# Mutating a minibinder against ATP synthase subunit delta

The target is ATP synthase subunit delta from Bacteroidales.

Target sequence: MNTGAISKRYAKALLELSRESGRGAQDCDQALALIEHPEQKPAKLEEDIQKLVELLIRNGRMPYVKFILRSFVDLYRKENGIVEVRLTMAAESPDLEEKLRQILADSIGGTILFTSKVDPDLIGGFVLEVDDRQLNASAKSQLDKIRRKLDELNKRIV

Starting binder sequence: VITLDEAKEELELLLEFYADDKERFLRVMRRIRRERVRDFRRRGGEREAREFERFVRELERYVRR

The predicted pose of the binder on its target:
């Protein structure tokens, strides 16, 4: 049994439910929460996700639920032109975070899902991940390098 | 890029999702029919488009019985 094929099949079906219901954003947010914090069960499941869970229970496929939800999030973001950006900083820096948000908004032009965290074990500077590509910078001049790399990435896509 | 078999499987799974609400299933099915038929035709898949339309008509009759 191919876990990836089954997960993609269910994820595509969930995406169609989310389109029909108009609640794709809420479905995506709840899917992420369930993936990242499974012990923090929400008080109420979105109707679309509730339908998925009921079907998975009926078909004996609950062990696939995390893979299905991850696939759904990926499909939803691709469908909606959402680029995920993750920032890891050695120490909290609202100024850096704001500057990076502006650079990304200017460079990518699409909808950007920006999240940040602090990792005190980071040796210094910050790590910026755009989708699955990692960009490292540790100084103000490195922000200009990141901007140039992002511009190159957009031109190659076009 | 979706194959004919994958498009059929998609509708069959959606029928299970909407087992209690055939009107919502039919609405979703009609949208998917339009989108998948368009996709097949854009890539020269006229046979796939016609077969999918036939499958959808047969599925609609099944749901309405």
């Amino acid at each position: 049994m191919n876990t990836g094929a089954i997960s993609k099949r269910y994820a595509k079906a969930l995406l169609e439910l989310s389109r029909e219901s108009g609640r794709g954003a809420q479905d995506c947010d709840q899917a992420l929460a369930l993936i990242e914090h499974p012990e923090q069960k929400p008080a109420k499941l979105e109707e679309d996700i509730q339908k998925l869970v009921e079907l998975l229970i009926r078909n004996g496929r609950m062990p696939y639920v995390k893979f299905i939800l991850r696939s759904f999030v990926d499909l939803y973001r691709k469908e909606n032109g959402i680029v995920e950006v993750r920032l890891t900083m050695a120490a909290e820096s609202p100024d850096l975070e704001e500057k990076l948000r502006q650079i990304l908004a200017d460079s990518i032009g699409g909808t950007i899902l920006f999240t940040s965290k602090v990792d005190p074990d980071l040796i210094g500077g910050f790590v910026l991940e755009v989708d699955d590509r990692q960009l490292n910078a540790s100084a103000k001049s490195q922000l200009d390098k990141i901007r140039r790399k992002l511009d190159e990435l957009n031109k190659r896509i076009v | 890029v979706i194959t004919l078999d994958e498009a059929k499987e998609e509708l069959e799974l959606l029928l299970e999702f909407y087992a209690d609400d055939k009107e919502r299933f039919l609405r979703v099915m009609r949208r998917i029919r339009r989108e998948r038929v368009r996709d097949f035709r854009r890539r020269g898949g006229e046979r796939e488009a016609r077969e999918f339309e036939r499958f959808v008509r047969e599925l609609e009759r099944y749901v309405r019985r």

All structures and binding outcomes here are computed, not measured.

## Leu14→Gln and Glu16→Tyr

Would Leu14→Gln with Glu16→Tyr, in the binder's first helix, count as affinity maturation?

Result: No, predicted affinity erodes sharply. In the parent sequence, Leu14 rests against target Ala13 and Glu16, while binder Glu16 touches target Leu55 and hydrogen-bonds to Asn59. The mutant cannot be placed reliably. A polar amide may suit the leucine's site poorly, but either mutation could be responsible.

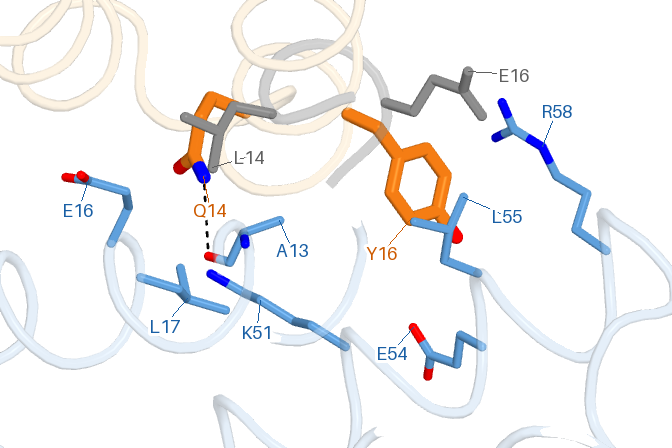
Binder Leu14→Gln and Glu16→Tyr near target Ala13, Glu16 and Leu55, with old side chains gray, new ones orange and target residues blue. Throughout, dashed lines are the polar contacts of just the one model drawn; the text counts only contacts that most of the models share.

## Phe17→Ser and Glu35→Gln

Hypothetically, would Phe17→Ser with Glu35→Gln make this a worse binder or a better one?

Result: Much worse, by prediction, with no dependable bound structure. Binder Phe17 nestles among target Tyr10, Ala13, Leu17, Lys51, Leu52 and Leu55, a largely hydrophobic patch that serine probably cannot fill. In the second helix, Glu35 gives up the charge that pairs with target Arg19.

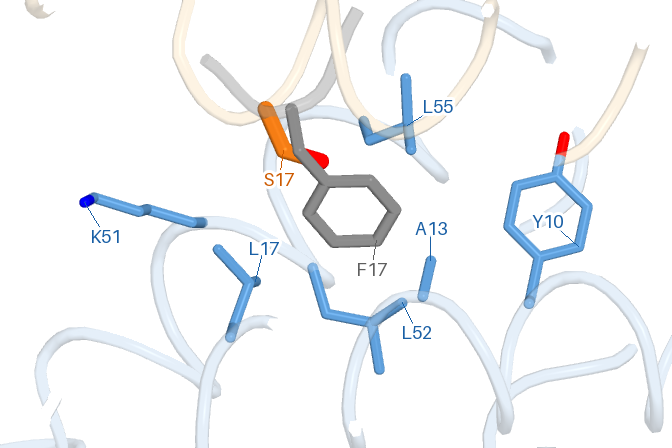
Binder Phe17→Ser near target Tyr10, Leu17, Leu52 and Leu55.

## Arg24→Glu and Arg27→Gln

Might you tell me whether Arg24→Glu with Arg27→Gln weakens the binder?

Result: Yes, it is predicted to be far weaker. Both second-helix arginines form salt bridges with target Glu20, and Arg24 also reaches target Glu47. The mutant's placement is uncertain, but a glutamate facing these acids would plausibly be repelled.

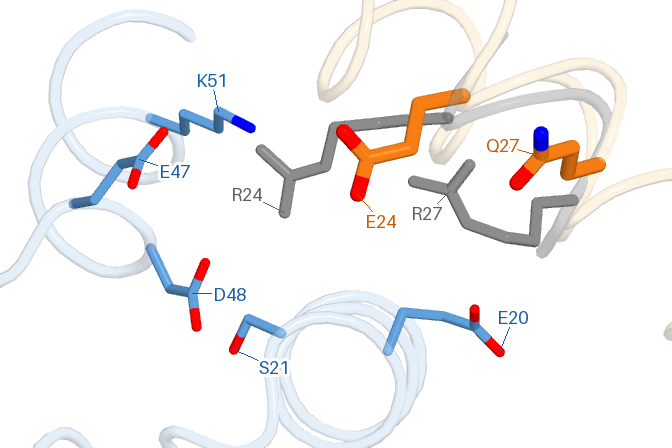
Binder Arg24→Glu and Arg27→Gln near target Glu20, Glu47 and Lys51.

## Arg31→Trp and Ile32→Tyr

What is the call on binder Arg31→Trp with Ile32→Tyr: keep, cut or indifferent?

Result: Cut; modelled binding worsens greatly. On the second helix, Arg31 pairs with target Glu16 and lies along Arg19, while binder Ile32 touches that same glutamate. No trustworthy complex emerges for the mutant, perhaps because of the lost charge, the added aromatic bulk or both.

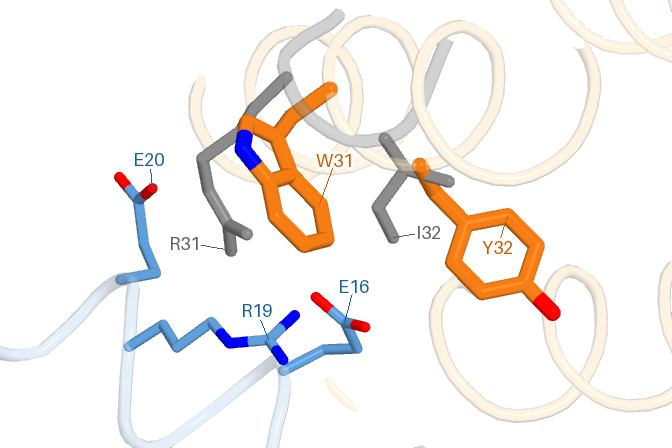
Binder Arg31→Trp and Ile32→Tyr near target Glu16, Arg19 and Glu20.

## Glu16→Ser and Arg36→Glu

Before a binder with Glu16→Ser and Arg36→Glu goes on the order sheet, do they hurt binding?

Result: Yes, predicted binding suffers badly, and the docking becomes unreliable. Serine is probably too short to reach target Leu55 and Asn59 as the glutamate does. Reversing the charge of binder Arg36 may also turn its salt bridge with target Glu16 into repulsion.

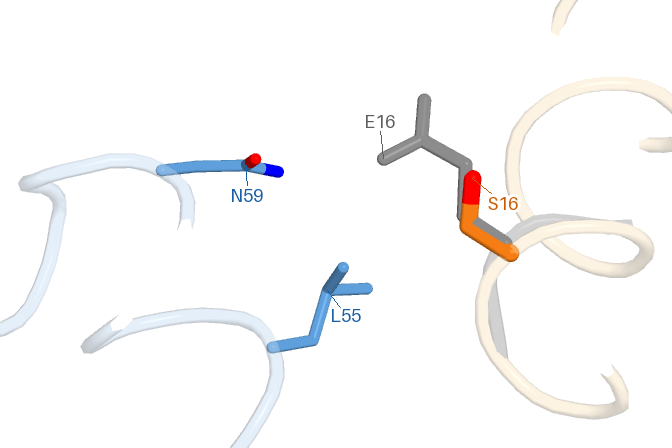
Binder Glu16→Ser near target Leu55 and Asn59.

## Arg31→Lys and Ile32→Tyr

Would Arg31→Lys with Ile32→Tyr mature the binder's affinity?

Result: No, computed affinity erodes. Binder Lys31 loses arginine's salt bridge to target Glu16 and its packing against Arg19, yet stays near the latter's positive charge. Binder Tyr32 still touches target Glu16. Arginine's reach may matter as well as its charge, though the tyrosine could share the blame.

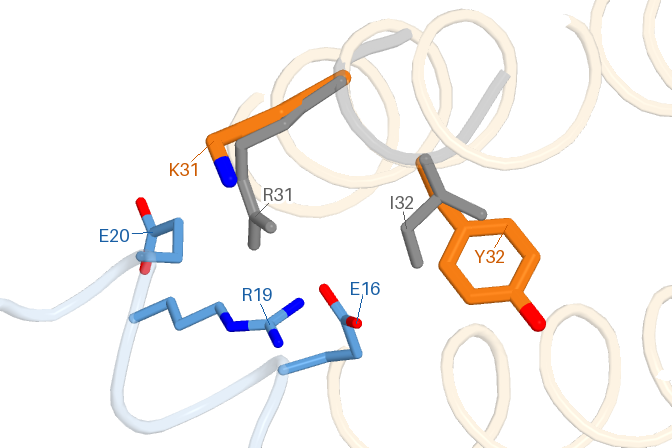
Binder Arg31→Lys and Ile32→Tyr near target Glu16, Arg19 and Glu20.

## Leu13→Ile and Phe17→Tyr

Would the binder fare worse or better with Leu13→Ile and Phe17→Tyr?

Result: Far worse, in the prediction. Binder Leu13 lies against target Arg9, Tyr10 and Ala13, a helical turn from binder Phe17. Tyrosine may push a hydroxyl among the target's leucines, but the mutant's position is unresolved and the two effects cannot be separated.

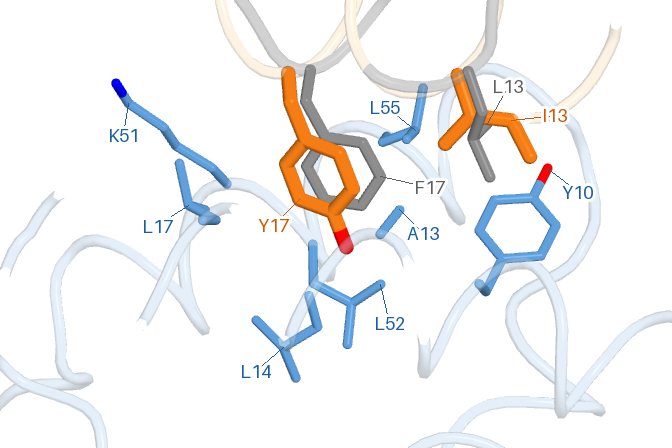
Binder Leu13→Ile and Phe17→Tyr near target Tyr10, Ala13, Leu17 and Leu55.

## Glu10→Gln and Arg24→Leu

Could you say whether Glu10→Gln with Arg24→Leu makes a weaker binder?

Result: Yes, weaker binding is expected, and the bound arrangement is uncertain. Neutralizing binder Glu10 should ease repulsion from target Glu16, but leucine cannot retain the arginine's salt bridges to target Glu20 and Glu47. Which mutation causes the decline is unclear.

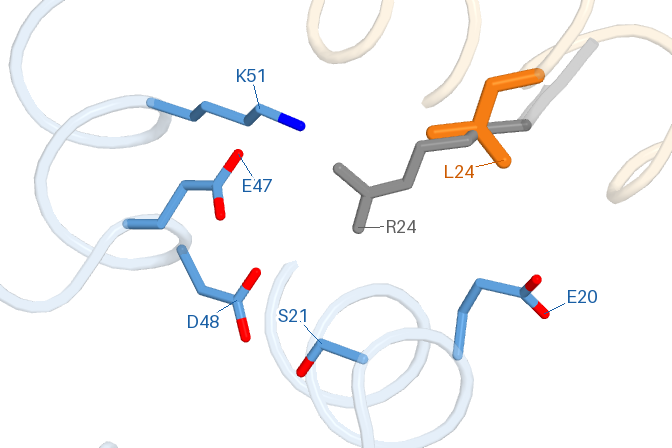
Binder Arg24→Leu near target Glu20, Glu47 and Lys51.

## Asp5→Glu and Glu9→Asp

Keep, cut or indifferent: how do binder Asp5→Glu and Glu9→Asp rate?

Result: Keep; predicted binding improves. In the first helix, Asp9 preserves the salt bridge to target Arg9 and now also fits against that residue. Binder position 5 has no lasting contact before or after. The shorter acid at position 9 may seat more snugly, although it is not tested alone. This mutant becomes the parent sequence.

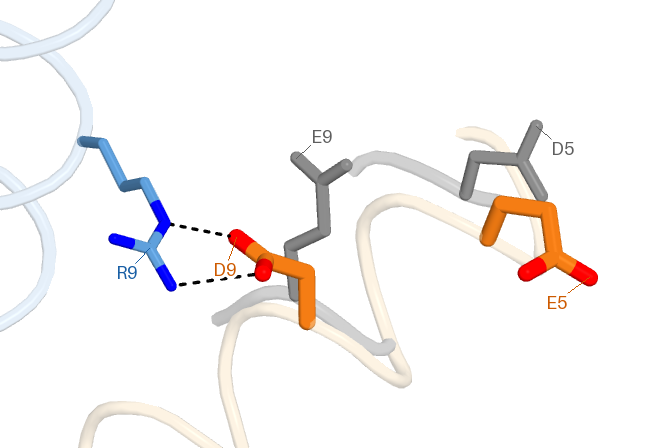
Binder Asp5→Glu and Glu9→Asp with target Arg9.

## Phe17→Leu and Ile32→Val

Before I order a binder with Phe17→Leu and Ile32→Val, do they harm binding?

Result: Yes, modelled binding suffers. Binder Leu17 still meets target Ala13, Lys51 and Leu55 but misses Tyr10, Leu17 and Leu52. Binder Val32 stays against target Glu16. New hydrogen bonds, from binder Tyr18 to target Glu20 and from binder Arg31 to the backbone of target Glu16, apparently do not compensate for the smaller side chains.

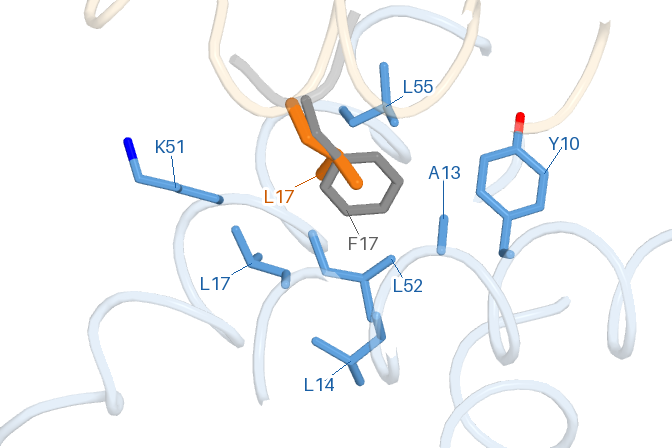
Binder Phe17→Leu near target Tyr10, Ala13, Leu17 and Leu52.

## Glu6→Asp and Asp21→Asn

Are binder Glu6→Asp and Asp21→Asn an affinity-maturing pair?

Result: No, predicted affinity drops steeply. Neither position 6, in the first helix, nor position 21, in a loop, holds a stable target contact before or after. Binder Asp9 loses its close fit against target Arg9, but the contacts do not explain so large a decline.

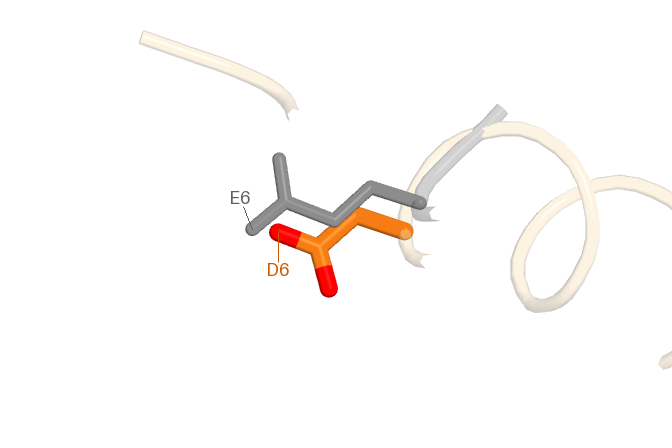
Binder Glu6→Asp, with no target residue close enough to draw.

## Glu10→Val and Leu13→Ile

Supposing the binder carries Glu10→Val and Leu13→Ile, is binding worse or better?

Result: Better, as computed. Binder Val10 removes an acid near target Glu16 and settles against target Lys12 and Ala13, plausibly trading repulsion for packing. Binder Ile13 keeps leucine's partners, though its share of the gain is unknown.

Elsewhere, binder Glu6 gains a salt bridge to target Lys12, binder Glu16 exchanges hydrogen bonds with target Arg58 and Asn59 for a salt bridge to Arg58, and binder Phe17 loses touch with target Tyr10. Both mutations join the parent sequence.

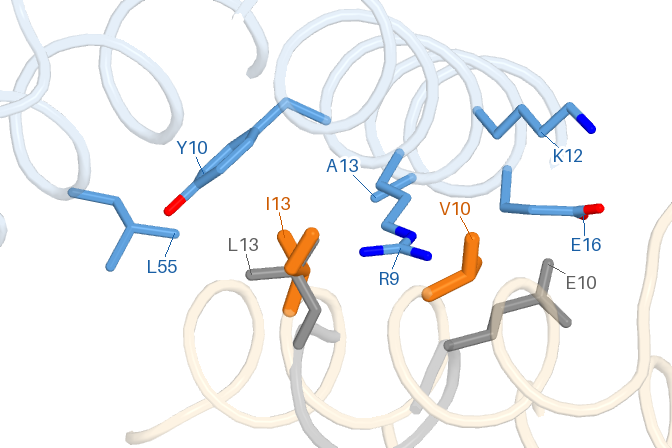
Binder Glu10→Val and Leu13→Ile near target Arg9, Lys12, Ala13 and Glu16.

## Phe17→Leu and Arg24→Ala

I wonder, does Phe17→Leu with Arg24→Ala weaken the binder?

Result: Not weaker, just about equivalent in the prediction. Binder position 17 loses target Leu17 and Leu52, and binder positions 24 and 36 lose their salt bridges to target Glu20 and Glu16, respectively. Binder Val10 gains contact with target Arg9. The contacts do not readily explain this tolerance, and the parent sequence stays unchanged.

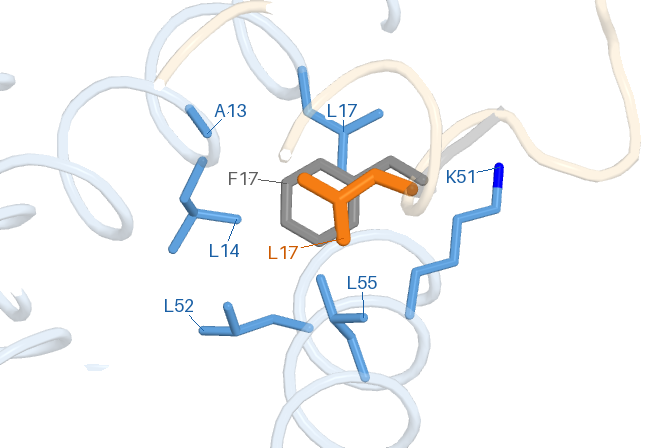
Binder Phe17→Leu near target Ala13, Leu17, Lys51 and Leu55.

## Phe17→Tyr and Arg36→Lys

What is the verdict on binder Phe17→Tyr with Arg36→Lys: keep, cut or indifferent?

Result: Cut; expected binding is far worse. Tyr17 keeps target Leu17 and Lys51 but loses Ala13, Leu52 and Leu55, suggesting that its hydroxyl fits poorly. Binder Lys36 still pairs with target Glu16 but sits near positive Arg19. Binder Leu14 also slips off target Glu16. New links from binder Glu16 to target Asn59 and binder Arg31 to target Glu20 do not rescue the mutant.

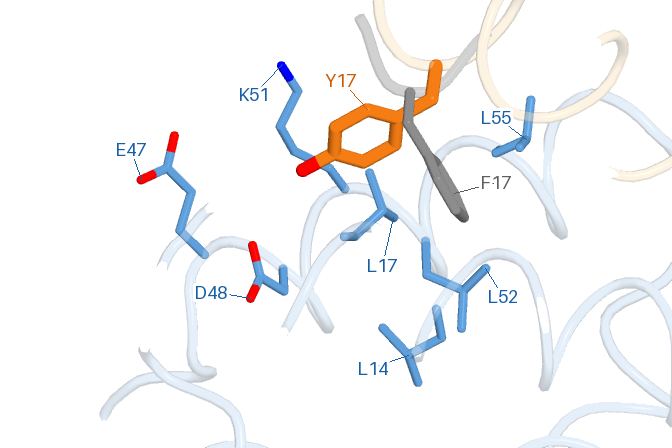
Binder Phe17→Tyr near target Leu17, Lys51, Leu52 and Leu55.

## Ile2→Val and Leu14→Arg

Before binder Ile2→Val and Leu14→Arg are ordered, do they hurt binding?

Result: Yes, predicted binding suffers severely, leaving no credible docking. Binder Ile2, in a loop, only grazes target Lys12, whereas binder Leu14 sits against target Ala13 and Glu16. Losing that hydrophobic contact seems the likelier cause, consistent with the earlier glutamine mutant.

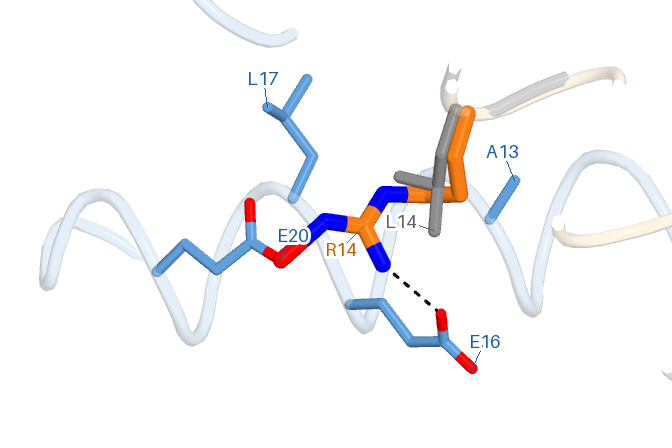
Binder Leu14→Arg near target Ala13, Glu16, Leu17 and Glu20.

## Glu6→Asp and Val28→Ala

Does Glu6→Asp with Val28→Ala qualify as affinity maturation of the binder?

Result: No, computed affinity erodes greatly. Binder position 6 trades salt bridges with target Lys8 and Lys12 for packing and a salt bridge with Arg9. Binder Ala28 only brushes target Glu20, where valine makes firm contact, and that glutamate switches partners from binder Arg24 to Arg31. Lost reach at either mutated position could be responsible.

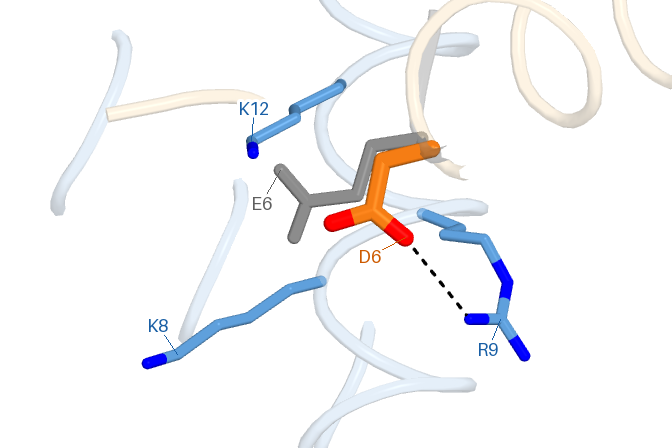
Binder Glu6→Asp near target Lys8, Arg9 and Lys12.

## Phe17→His and Tyr18→Phe

In principle, would Phe17→His with Tyr18→Phe leave the binder worse or better?

Result: Much worse, as modelled, with no well-defined complex. Histidine is probably too polar for the patch around target Leu17, Leu52 and Leu55. Binder Tyr18 also leans on target Leu17, and removing its hydroxyl may contribute.

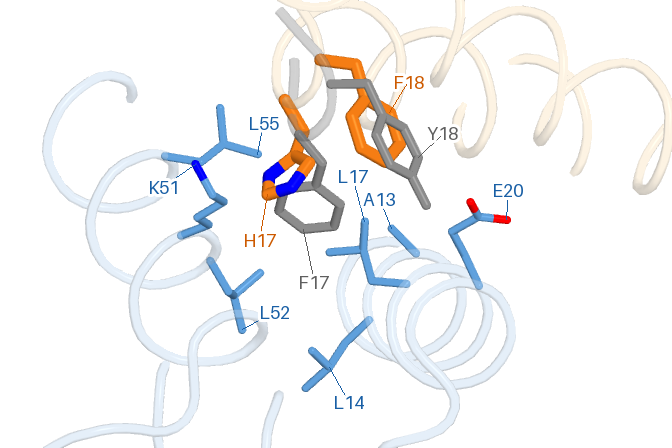
Binder Phe17→His and Tyr18→Phe near target Leu17, Glu20, Leu52 and Leu55.

## What this target wants from a binder

The best design carries Asp5→Glu, Glu9→Asp, Glu10→Val and Leu13→Ile. It is predicted to bind far better than the start, with a confidently modelled interface.

Final binder sequence: VITLEEAKDVLEILLEFYADDKERFLRVMRRIRRERVRDFRRRGGEREAREFERFVRELERYVRR

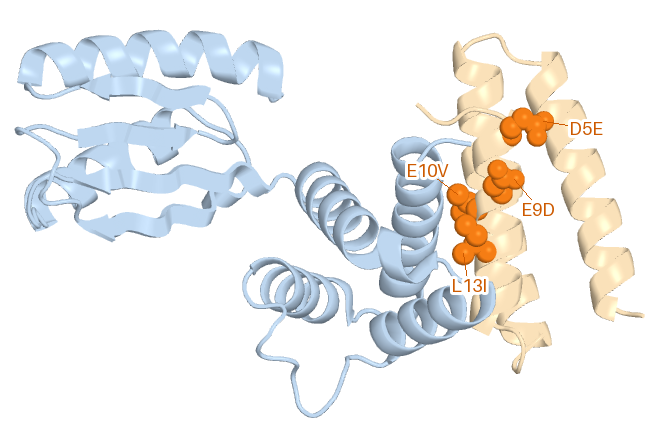
The final complex, with the target pale blue, the binder pale orange and side chains that differ from the start as orange spheres.

The predictions favor a hydrophobic face on the binder's first helix: Val10, Ile13, Leu14, Phe17 and Tyr18 cover the surface around target Ala13 and Leu17, with the phenylalanine extending to target Leu52 and Leu55. Acids border this face, pairing binder Glu6 with target Lys8 and Lys12, binder Asp9 with target Arg9, and binder Glu16 with target Arg58.

On the second helix, they favor complementary charges: binder Arg31 and Arg36 for target Glu16, and binder Glu35 for target Arg19. Binder Val28 and Ile32 supply packing. Binder Arg24 pairs with target Glu20 but appears dispensable in one mutant.

Because mutations come in pairs, individual preferences remain inferences. In the binder, the predictions argue against polar groups at positions 14 and 17, acids at 10, 24 and 36, bulky aromatics at 31 and 32, and shorter side chains at 6 and 28.